# A nanobody against a nucleotidyltransferase from Candidatus Jorgensenbacteria

The surface that this nanobody covered was mostly helical, with a stretch of loop at one edge. It mixed exposed leucines with many charged side chains, both acidic and basic.

Target sequence: MLCQAYLIRIKNHWRVLKEVMAVEPTPINKDSAIQRFELTYELAWKSTKAYLLREKDVIAPTPRDSFLEAFRARIIKDNPGWIKMGRDRNITSHTYDENIADKVYENIKGYIVLFEELKNAIEK

Starting nanobody: QVQLQESGGGLVQAGGSLRLSCAASGNIDSIFETGWYRQAPGKEREFVASIYRSGIIDYADSVKGRFTISRDNAKNTVYLQMNSLKPEDTAVYYCAVEDYRRGSDSSGSDYWGQGTQVTVSS

This is the structural model for those sequences.
């Protein structure tokens, strides 16, 4: 099942993301964290999309729709971080600016908590 | 705007090996992830392996240790080396790419190949 495969991949990459955030924030480590955030974000909304279709018969074609419908279905809490991480994901795909990367890196700690909430909710 | 050409499928005895290729053309600079999926008759399509632009790799548990995904950037081709093949690996294998998404309101673009048949006889 695509939903189960996404969930397993989220668990693995979420764990690595936590580990990378715990080490010294050298330029290499920050870049590694941002790359892990990018793929974890993609897996998060796609796993949510698959879960909503399977469990709720709800079609959620975008990241925004996936998180909105997950909130409506009481899978996640209302948290502005879900929208903010989408903006950060978009910014990292278009820029090599170290200042922007540093700001995104600082936000990742909060996003890890949100990914954990989602992971735990979909597991049940 | 991305075109995919799969190749390398065929009939092989259990324990044998095959290498699948997925050659990409078109607007390839925007590719974020290239993945392999498979679908057996009467079953849902399932994830096999993927390689991200960063070089990070994911495998399904059922193929870990037997399958290897790799990328040749000069040829814009992603490979799936399949070793120790089992009858349960019999399926149509699809290559798929996802390009970068813009913002939280876009699903991005998914491009799929036509599929290549892999048949593993006992």
């Amino acid at each position: 099942m695509l939903c189960q495969a996404y969930l397993i991949r989220i668990k693995n990459h979420w764990r690595v993301l936590k580990e990378v955030m715990a080490v010294e924030p050298t330029p290499i480590n920050k870049d590694s964290a941002i790359q892990r955030f990018e793929l974890t974000y993609e897996l998060a909304w796609k796993s949510t999309k698959a879960y909503l279709l399977r469990e709720k018969d709800v079609i959620a074609p975008t990241p925004r729709d996936s998180f909105l419908e997950a909130f409506r279905a009481r899978i996640i809490k209302d948290n502005p971080g879900w929208i903010k991480m989408g903006r950060d994901r978009n910014i990292t795909s278009h820029t090599y600016d170290e200042n922007i990367a540093d700001k995104v890196y600082e936000n990742i700690k909060g996003y890890i908590v949100l990914f954990e909430e989602l992971k735990n909710a979909i597991e049940k | 705007q991305v075109q995919l050409q799969e190749s390398g499928g065929g009939l092989v005895q259990a324990g044998g090996s095959l290498r699948l290729s997925c050659a990409a053309s078109g607007n390839i600079d925007s590719i974020f992830e290239t993945g392999w999926y498979r679908q057996a008759p009467g079953k849902e399509r399932e994830f096999v392996a993927s390689i991200y632009r960063s070089g990070i790799i994911d495998y399904a548990d059922s193929v870990k240790g037997r399958f290897t995904i790799s990328r040749d950037n000069a040829k814009n081709t992603v490979y799936l080396q399949m070793n120790s093949l089992k009858p349960e690996d019999t399926a149509v294998y699809y290559c798929a790419v996802e390009d970068y998404r813009r913002g939280s309101d876009s699903s991005g673009s998914d491009y799929w190949g036509q599929g290549t048949q892999v048949t593993v006889s006992s």

Residues are numbered sequentially along each chain, not by an antibody scheme. All structures and outcomes here were predicted by a model, and no binding was measured. Each variant was made from the best design so far and compared with it, and every swap was in the nanobody.

## CDR2 and the loops around it

We begin with Ser54Thr/Ile56Val/Gly103Lys/Ser107Glu. In CDR2, Ser54 lay against the target's Gln35, and Ile56 against its Arg36 and Leu39. In CDR3, the backbone of Gly103 hydrogen-bonded to the target's Asn90, while Ser107 grazed its Trp45, Pro61 and Thr62. The modelled interface deteriorated sharply, and the nanobody could no longer be placed with confidence. Trimmed packing or a less flexible loop might explain this.

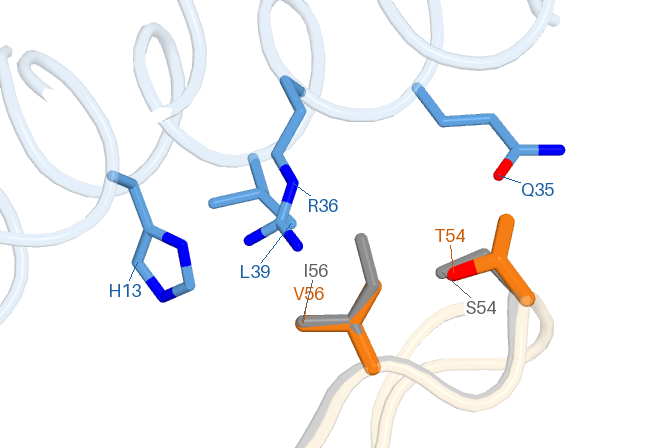
Ile56Val and Ser54Thr overlaid on the earlier pose near the target's Gln35, Arg36 and Leu39, with old side chains gray, new ones orange and target residues blue. The close-ups each come from a single predicted structure, whose polar contacts are dashed; the text counts only contacts that most of the models share.

Next came Ser50Gly/Tyr52Met/Asp105Ala/Ser106Leu. Ser50 and Tyr52 both hydrogen-bonded to the target's Arg9, and the tyrosine also rested on its Leu39. Asp105 formed a salt bridge with the target's Arg64, and Ser106 brushed its Thr62 and Pro63. This combination was predicted to be very harmful, leaving no reliable pose. It removed polar partners of both arginines, plausibly too much to lose at once.

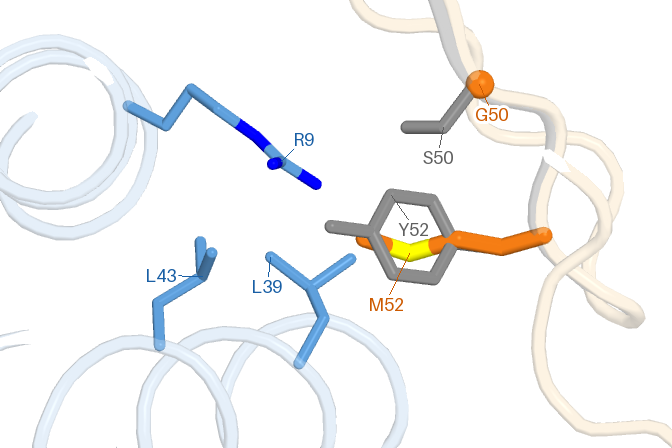
Tyr52Met and Ser50Gly overlaid on the earlier pose, with the target's Arg9, Leu39 and Leu43.

Phe32Asn/Ser54Thr/Ser104Arg reached into CDR1, where Phe32 covered the target's Glu38, Leu39 and Glu42. Ser54 touched the target's Gln35, and Ser104 made a backbone-to-backbone hydrogen bond with its Arg64. The modelled interaction became far weaker, with no convincing placement. Asparagine offers much less surface than a phenyl ring, and an arginine near the target's Arg64 could be repelled.

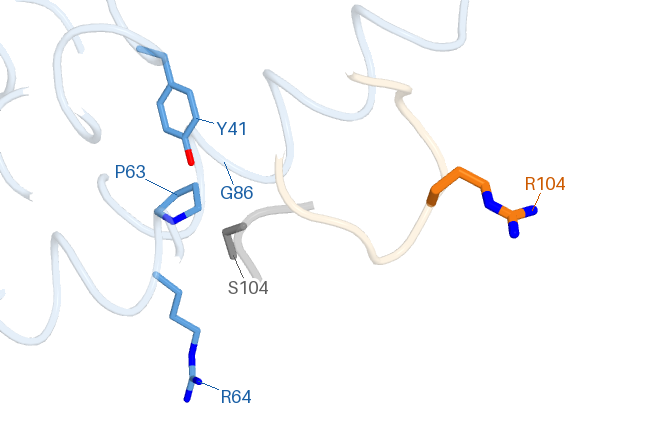
Ser104Arg overlaid on the earlier pose, with the target's Tyr41, Pro63 and Arg64.

## CDR3 and the charged side chains

In Ser50Gln/Glu98Tyr/Tyr100Glu/Ser107Leu, Ser50 had been bonded to the target's Arg9 and Ser107 had skimmed its loop around Pro61. Glu98 bridged to the target's Lys46 while sitting near the like charge of its Glu42, and Tyr100 leaned on the target's Arg89 and Ser93. The set was computed to be strongly unfavorable, and the pose became uncertain. Crowding, or a new acid near the target's glutamates, may have contributed.

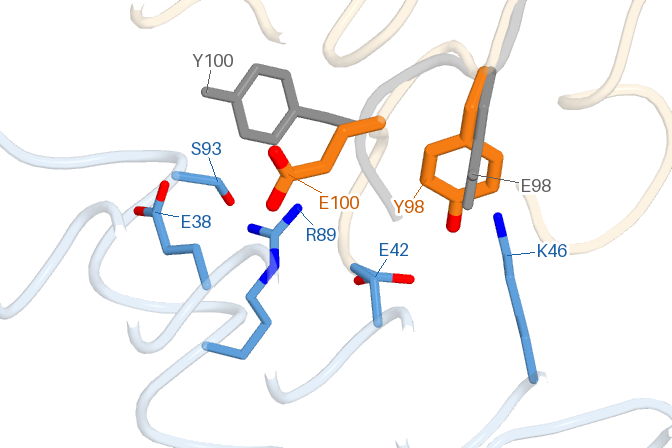
Glu98Tyr and Tyr100Glu overlaid on the earlier pose, with the target's Glu38, Glu42, Lys46 and Arg89.

Glu98Arg, on its own, reversed the charge that sat by the target's Glu42 and Lys46. The modelled interaction got much weaker, and no dependable pose emerged. Arginine could in principle pair with that glutamate, but its bulk and its positive charge beside the lysine probably outweighed any benefit.

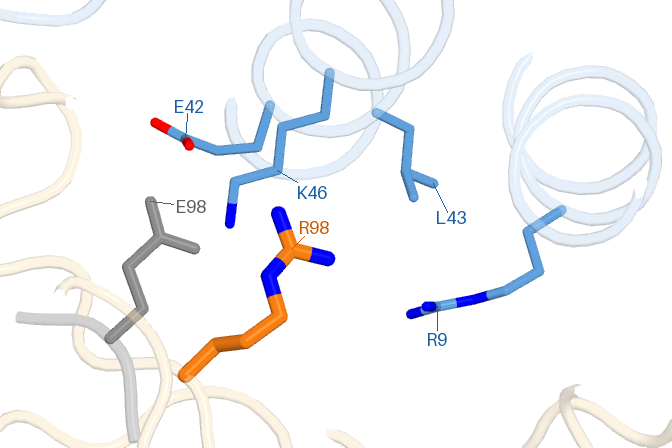
Glu98Arg with the target's Glu42, Leu43 and Lys46.

Then came Ile56Gln/Asp58Leu/Arg101Val/Asp105Glu. Ile56 sat on the target's Arg36 and Leu39, and Asp58 paired with its Arg9 and His13. Arg101 bridged to the target's Glu42 and lay on its Trp45 and Pro63, while Asp105 bridged to its Arg64. The modelled interface deteriorated badly, with no trustworthy placement. Leucine and valine cannot form salt bridges, a possible cause among several.

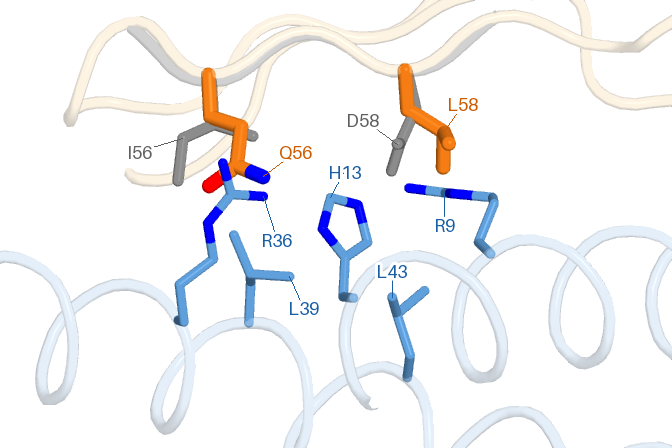
Asp58Leu and Ile56Gln overlaid on the earlier pose, with the target's Arg9, His13, Arg36 and Leu39.

Asp105Leu changed only the partner of the target's Arg64, replacing a carboxylate with a hydrophobic group of similar size. It was predicted to be very harmful, and again the pose was uncertain. In this arrangement, the salt bridge probably helped hold CDR3 in place.

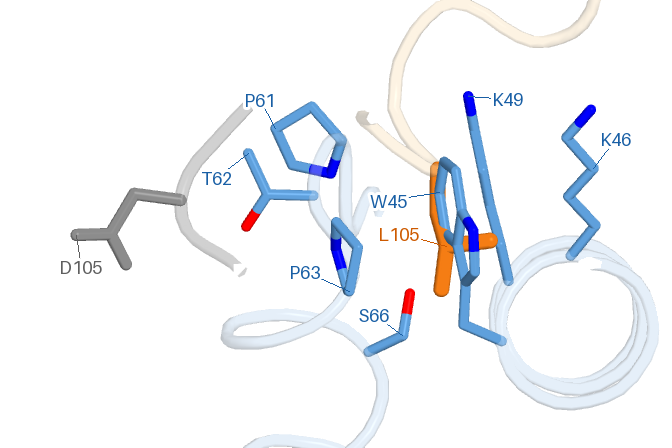
Asp105Leu overlaid on the earlier pose, with the target's Trp45, Lys49, Pro61 and Pro63.

One position along, Ser106Glu replaced a serine that only grazed the target's Thr62 and Pro63. The modelled interface improved, and this became the best design so far. The glutamate itself merely brushed the target's Pro61, Thr62 and Pro63, so its contacts did not explain the gain. Elsewhere, the nanobody's Tyr100 gained a hydrogen bond to the target's Glu38, and Gly103 lost its bond to the target's Asn90.

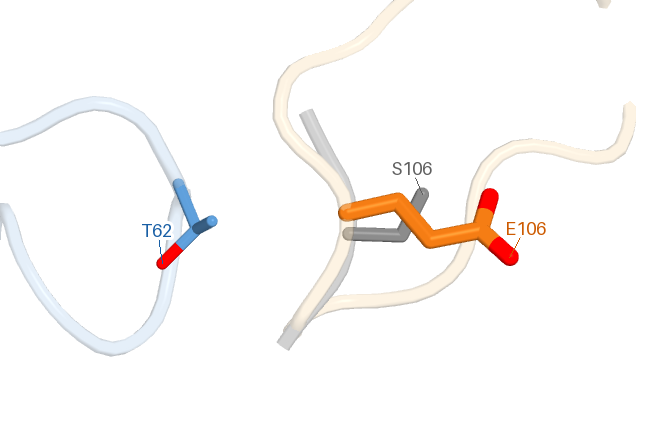
Ser106Glu beside the target's Thr62.

On that background came Phe32His/Tyr100Thr/Arg102Asn/Ser107Lys. Phe32 covered the target's Glu38, Leu39 and Glu42, and Tyr100 hydrogen-bonded to its Glu38, Arg89 and Thr92. Arg102 now bridged to the target's Glu42, close to its Lys46, and Ser107 still skimmed the target's loop. These swaps were computed to be highly unfavorable, giving no credible pose. Shorter side chains at 100 and 102 may have left the target's glutamates without partners.

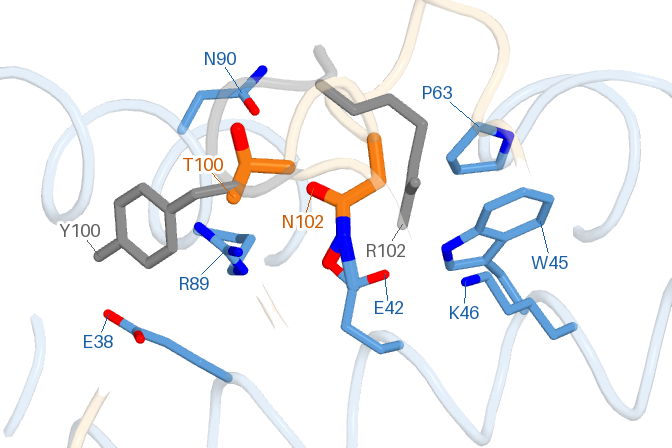
Arg102Asn and Tyr100Thr with the target's Glu38, Glu42, Lys46 and Arg89.

Ser54Met/Glu98Ala/Tyr100Arg/Arg101Glu also altered the charge pattern. Ser54 touched the target's Gln35, Glu98 sat by its Glu42 and Lys46, and Tyr100 bonded to its Glu38, Arg89 and Thr92. Arg101 by now had no lasting contact. The modelled interaction got stronger, and all four swaps were carried forward.

The pose shifted. Arg100 formed a salt bridge with the target's Glu42 and lay along its Trp45 and Arg89, despite the positive charges nearby. Met54 rested on the target's Gln35, Ala98 grazed its Lys46, and Glu101 found no steady partner. The nanobody's Arg53 gained a bridge to the target's Glu38, while Ser50 lost its hydrogen bond and Asp58 its bridge to the target's Arg9. Removing an acid near the target's Glu42 while supplying a base may have helped, though no swap was tested alone.

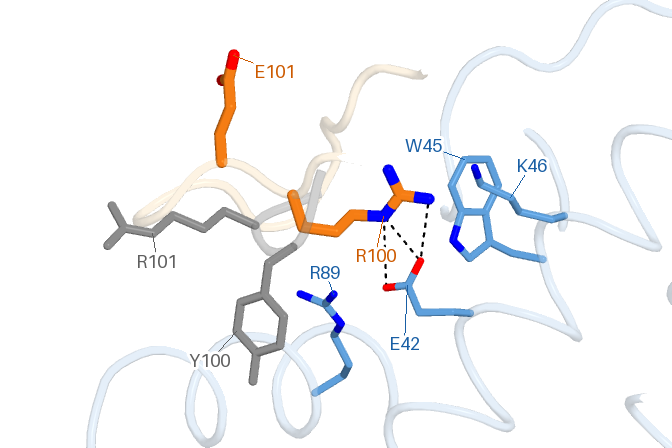
Tyr100Arg and Arg101Glu with the target's Glu42, Trp45, Lys46 and Arg89, the earlier nanobody overlaid on the new pose.

## CDR3 and the rim of the site

Asp105Thr revisited an aspartate that now hydrogen-bonded to the target's Asn90. It was predicted to be harmless but no real help, and the aspartate stayed. Threonine settled against the target's Gly86, and the backbone of the nanobody's Gly103 took up a bond to the target's Asn90. With the bridge to the target's Arg64 already gone, the charge here apparently mattered less.

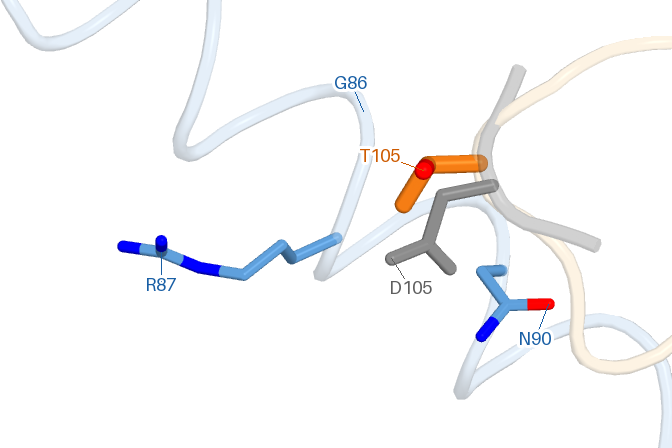
Asp105Thr with the target's Gly86, Arg87 and Asn90.

In Phe32Leu/Arg102Pro/Gly103Leu, Phe32 had covered the target's Glu38, Leu39 and Glu42. Arg102 lay against the target's His94, to which the backbone of Gly103 was bonded. The modelled interface deteriorated greatly, and the nanobody took a different pose. Leu32 reached only the target's Glu42, Pro102 made no steady contact, and Leu103 just brushed the target's Lys49. Lost aromatic packing and a stiffer loop were both plausible causes.

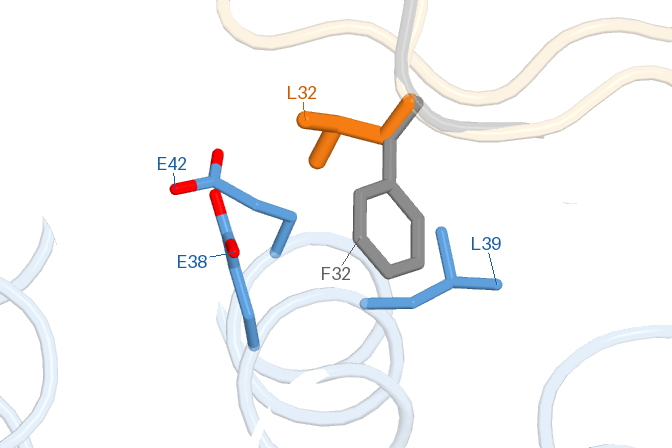
Phe32Leu with the target's Glu38, Leu39 and Glu42, the earlier nanobody overlaid on the new pose.

Ser107Glu, alone this time, changed a serine that had no steady contact left. It was computed to be unfavorable. The glutamate rested on the target's Pro61, and the nanobody's Asp58 regained its bridge to the target's Arg9. However, Arg100 traded the target's Glu42 for its Glu38, and Arg102 and Asp105 let go of the target's His94 and Asn90. That rearrangement may have cost more than it returned.

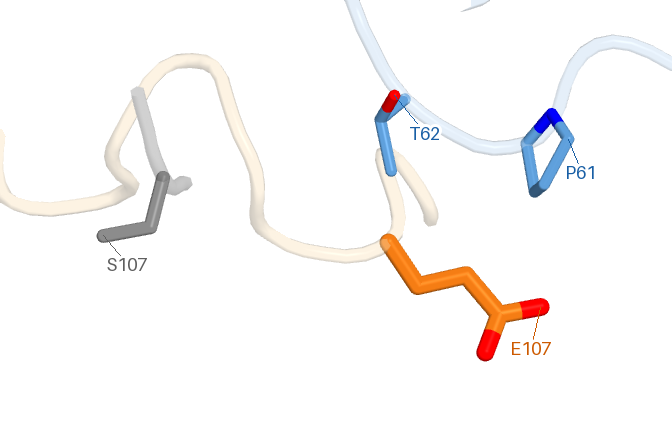
Ser107Glu with the target's Pro61 and Thr62, the earlier nanobody overlaid on the new pose.

Ile57Thr/Glu106Ala/Ser109Pro involved residues with little direct role. Ile57 and Ser109 had no lasting contacts, and Glu106 grazed the target's Thr62. The trio was predicted to be helpful and was kept.

In a newly shifted pose, the backbone of Ala106 hydrogen-bonded to the target's Lys49, Pro109 brushed its Leu2 and Tyr6, and Thr57 stayed clear. The nanobody's Ser50 recovered its bond to the target's Arg9, Tyr52 reached its Leu43, and Arg53 bonded to its Ser93, although contacts with its His94 and Asn90 were lost. The proline may have steadied a better-fitting loop shape, but the credit belonged to the group.

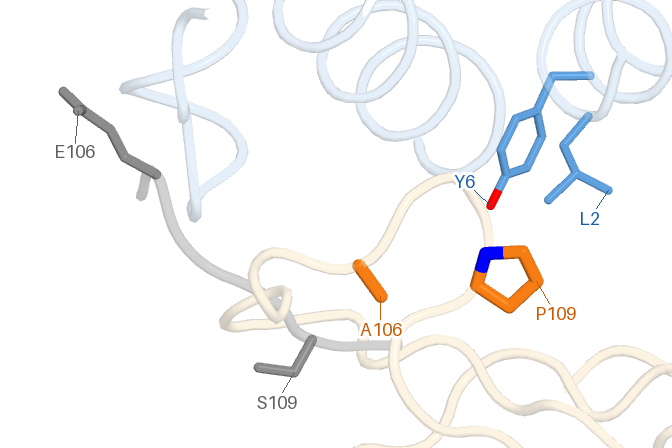
Glu106Ala and Ser109Pro with the target's Leu2 and Tyr6, the earlier nanobody overlaid on the new pose.

## The center of the site and its borders

Glu33Trp/Ala98Leu/Arg102His/Ala106Asp followed. Glu33 bridged to the target's Arg9, Ala98 lay against its Lys46, Arg102 against its Pro61, and Ala106 bonded through its backbone to the target's Lys49. The modelled interaction weakened drastically, with no reliable placement. A lost salt bridge and added bulk at close contacts could each have contributed.

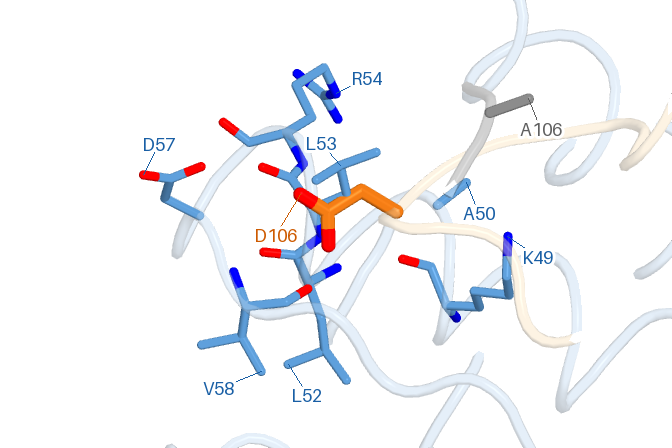
Ala106Asp overlaid on the earlier pose, with the target's Lys49, Leu53 and Asp57.

Met54Ser/Ala98Gly/Arg100Tyr/Glu101Tyr restored the original residues at 54 and 100. Met54 had covered the target's Gln35 and Leu39, and Ala98 its Lys46. Arg100 bridged to the target's Glu42 and bonded to its Arg89 and Ser93, while Glu101 skimmed its Trp45 and nearby loop. The set was computed to be very unfavorable, and the pose became uncertain. Leaving the target's Glu42 without its arginine was one likely cost.

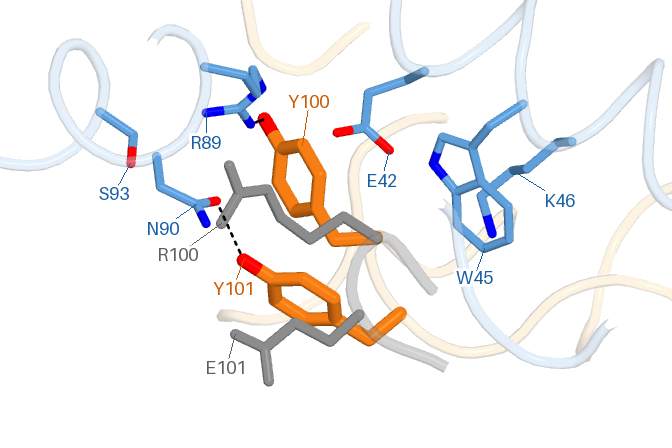
Arg100Tyr and Glu101Tyr with the target's Glu42, Trp45, Arg89 and Ser93.

Arg53Lys/Ile56Val/Glu101Asp/Ser104Glu was mostly conservative. Arg53 engaged the target's Glu38 and Ser93, Ile56 sat on its Leu39, Glu101 skimmed its Trp45 and loop, and the backbone of Ser104 bonded to its Lys49. Together the swaps were predicted to be severely harmful, with no convincing pose. Lysine and valine may lack the reach of the originals, though the new acid at 104 could also have been responsible.

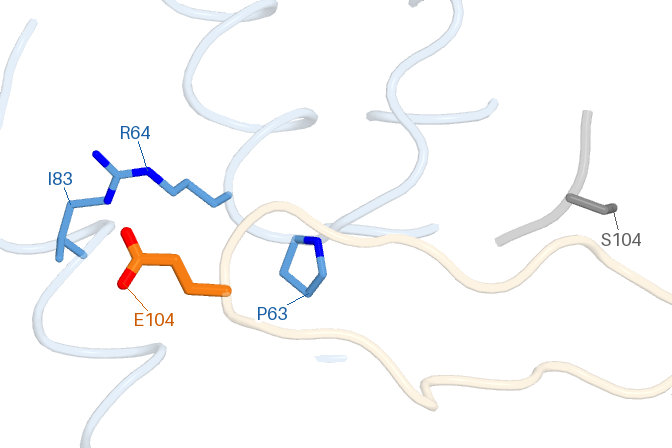
Ser104Glu overlaid on the earlier pose, with the target's Pro63, Arg64 and Ile83.

## What this surface asks of a binder

The best design overall carried Ser54Met/Ile57Thr/Glu98Ala/Tyr100Arg/Arg101Glu/Ser106Ala/Ser109Pro. Its modelled interface was confident and far better than the starting one.

Final nanobody: QVQLQESGGGLVQAGGSLRLSCAASGNIDSIFETGWYRQAPGKEREFVASIYRMGITDYADSVKGRFTISRDNAKNTVYLQMNSLKPEDTAVYYCAVADRERGSDASGPDYWGQGTQVTVSS

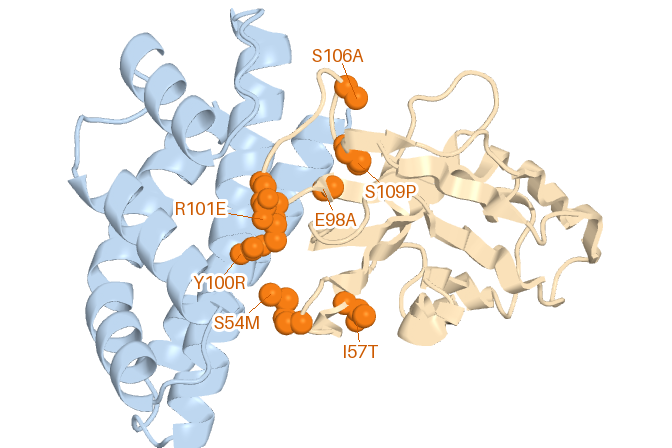
The final complex, with the target pale blue, the nanobody pale orange and the side chains that differ from the start as orange spheres.

The predictions favored acidic and hydroxyl groups around the target's Arg9, supplied by the nanobody's Glu33, Tyr37, Ser50 and Tyr52. They favored aromatic or long hydrophobic side chains over the target's Leu39, from Phe32, Tyr52, Met54 and Ile56. The target's Glu38 and Glu42 were met by arginines at nanobody positions 53 and 100. Its Lys46 and Lys49 were met by the nanobody's Asp110 and by the CDR3 backbone, with small alanines at 98 and 106. In the framework, Tyr37 and Trp112 covered the target's Leu2, and Phe47 its Ala5.

Single swaps argued against arginine at 98, glutamate at 107, and leucine at 105 while that position bridged to the target's Arg64. Shrinking Phe32, replacing Ile56 and removing partners of the target's Arg9 also fared poorly, but only in combinations. Overall, the predictions favored preserving the CDR1 and CDR2 contacts and adjusting CDR3, with each swap judged in the pose where it would sit.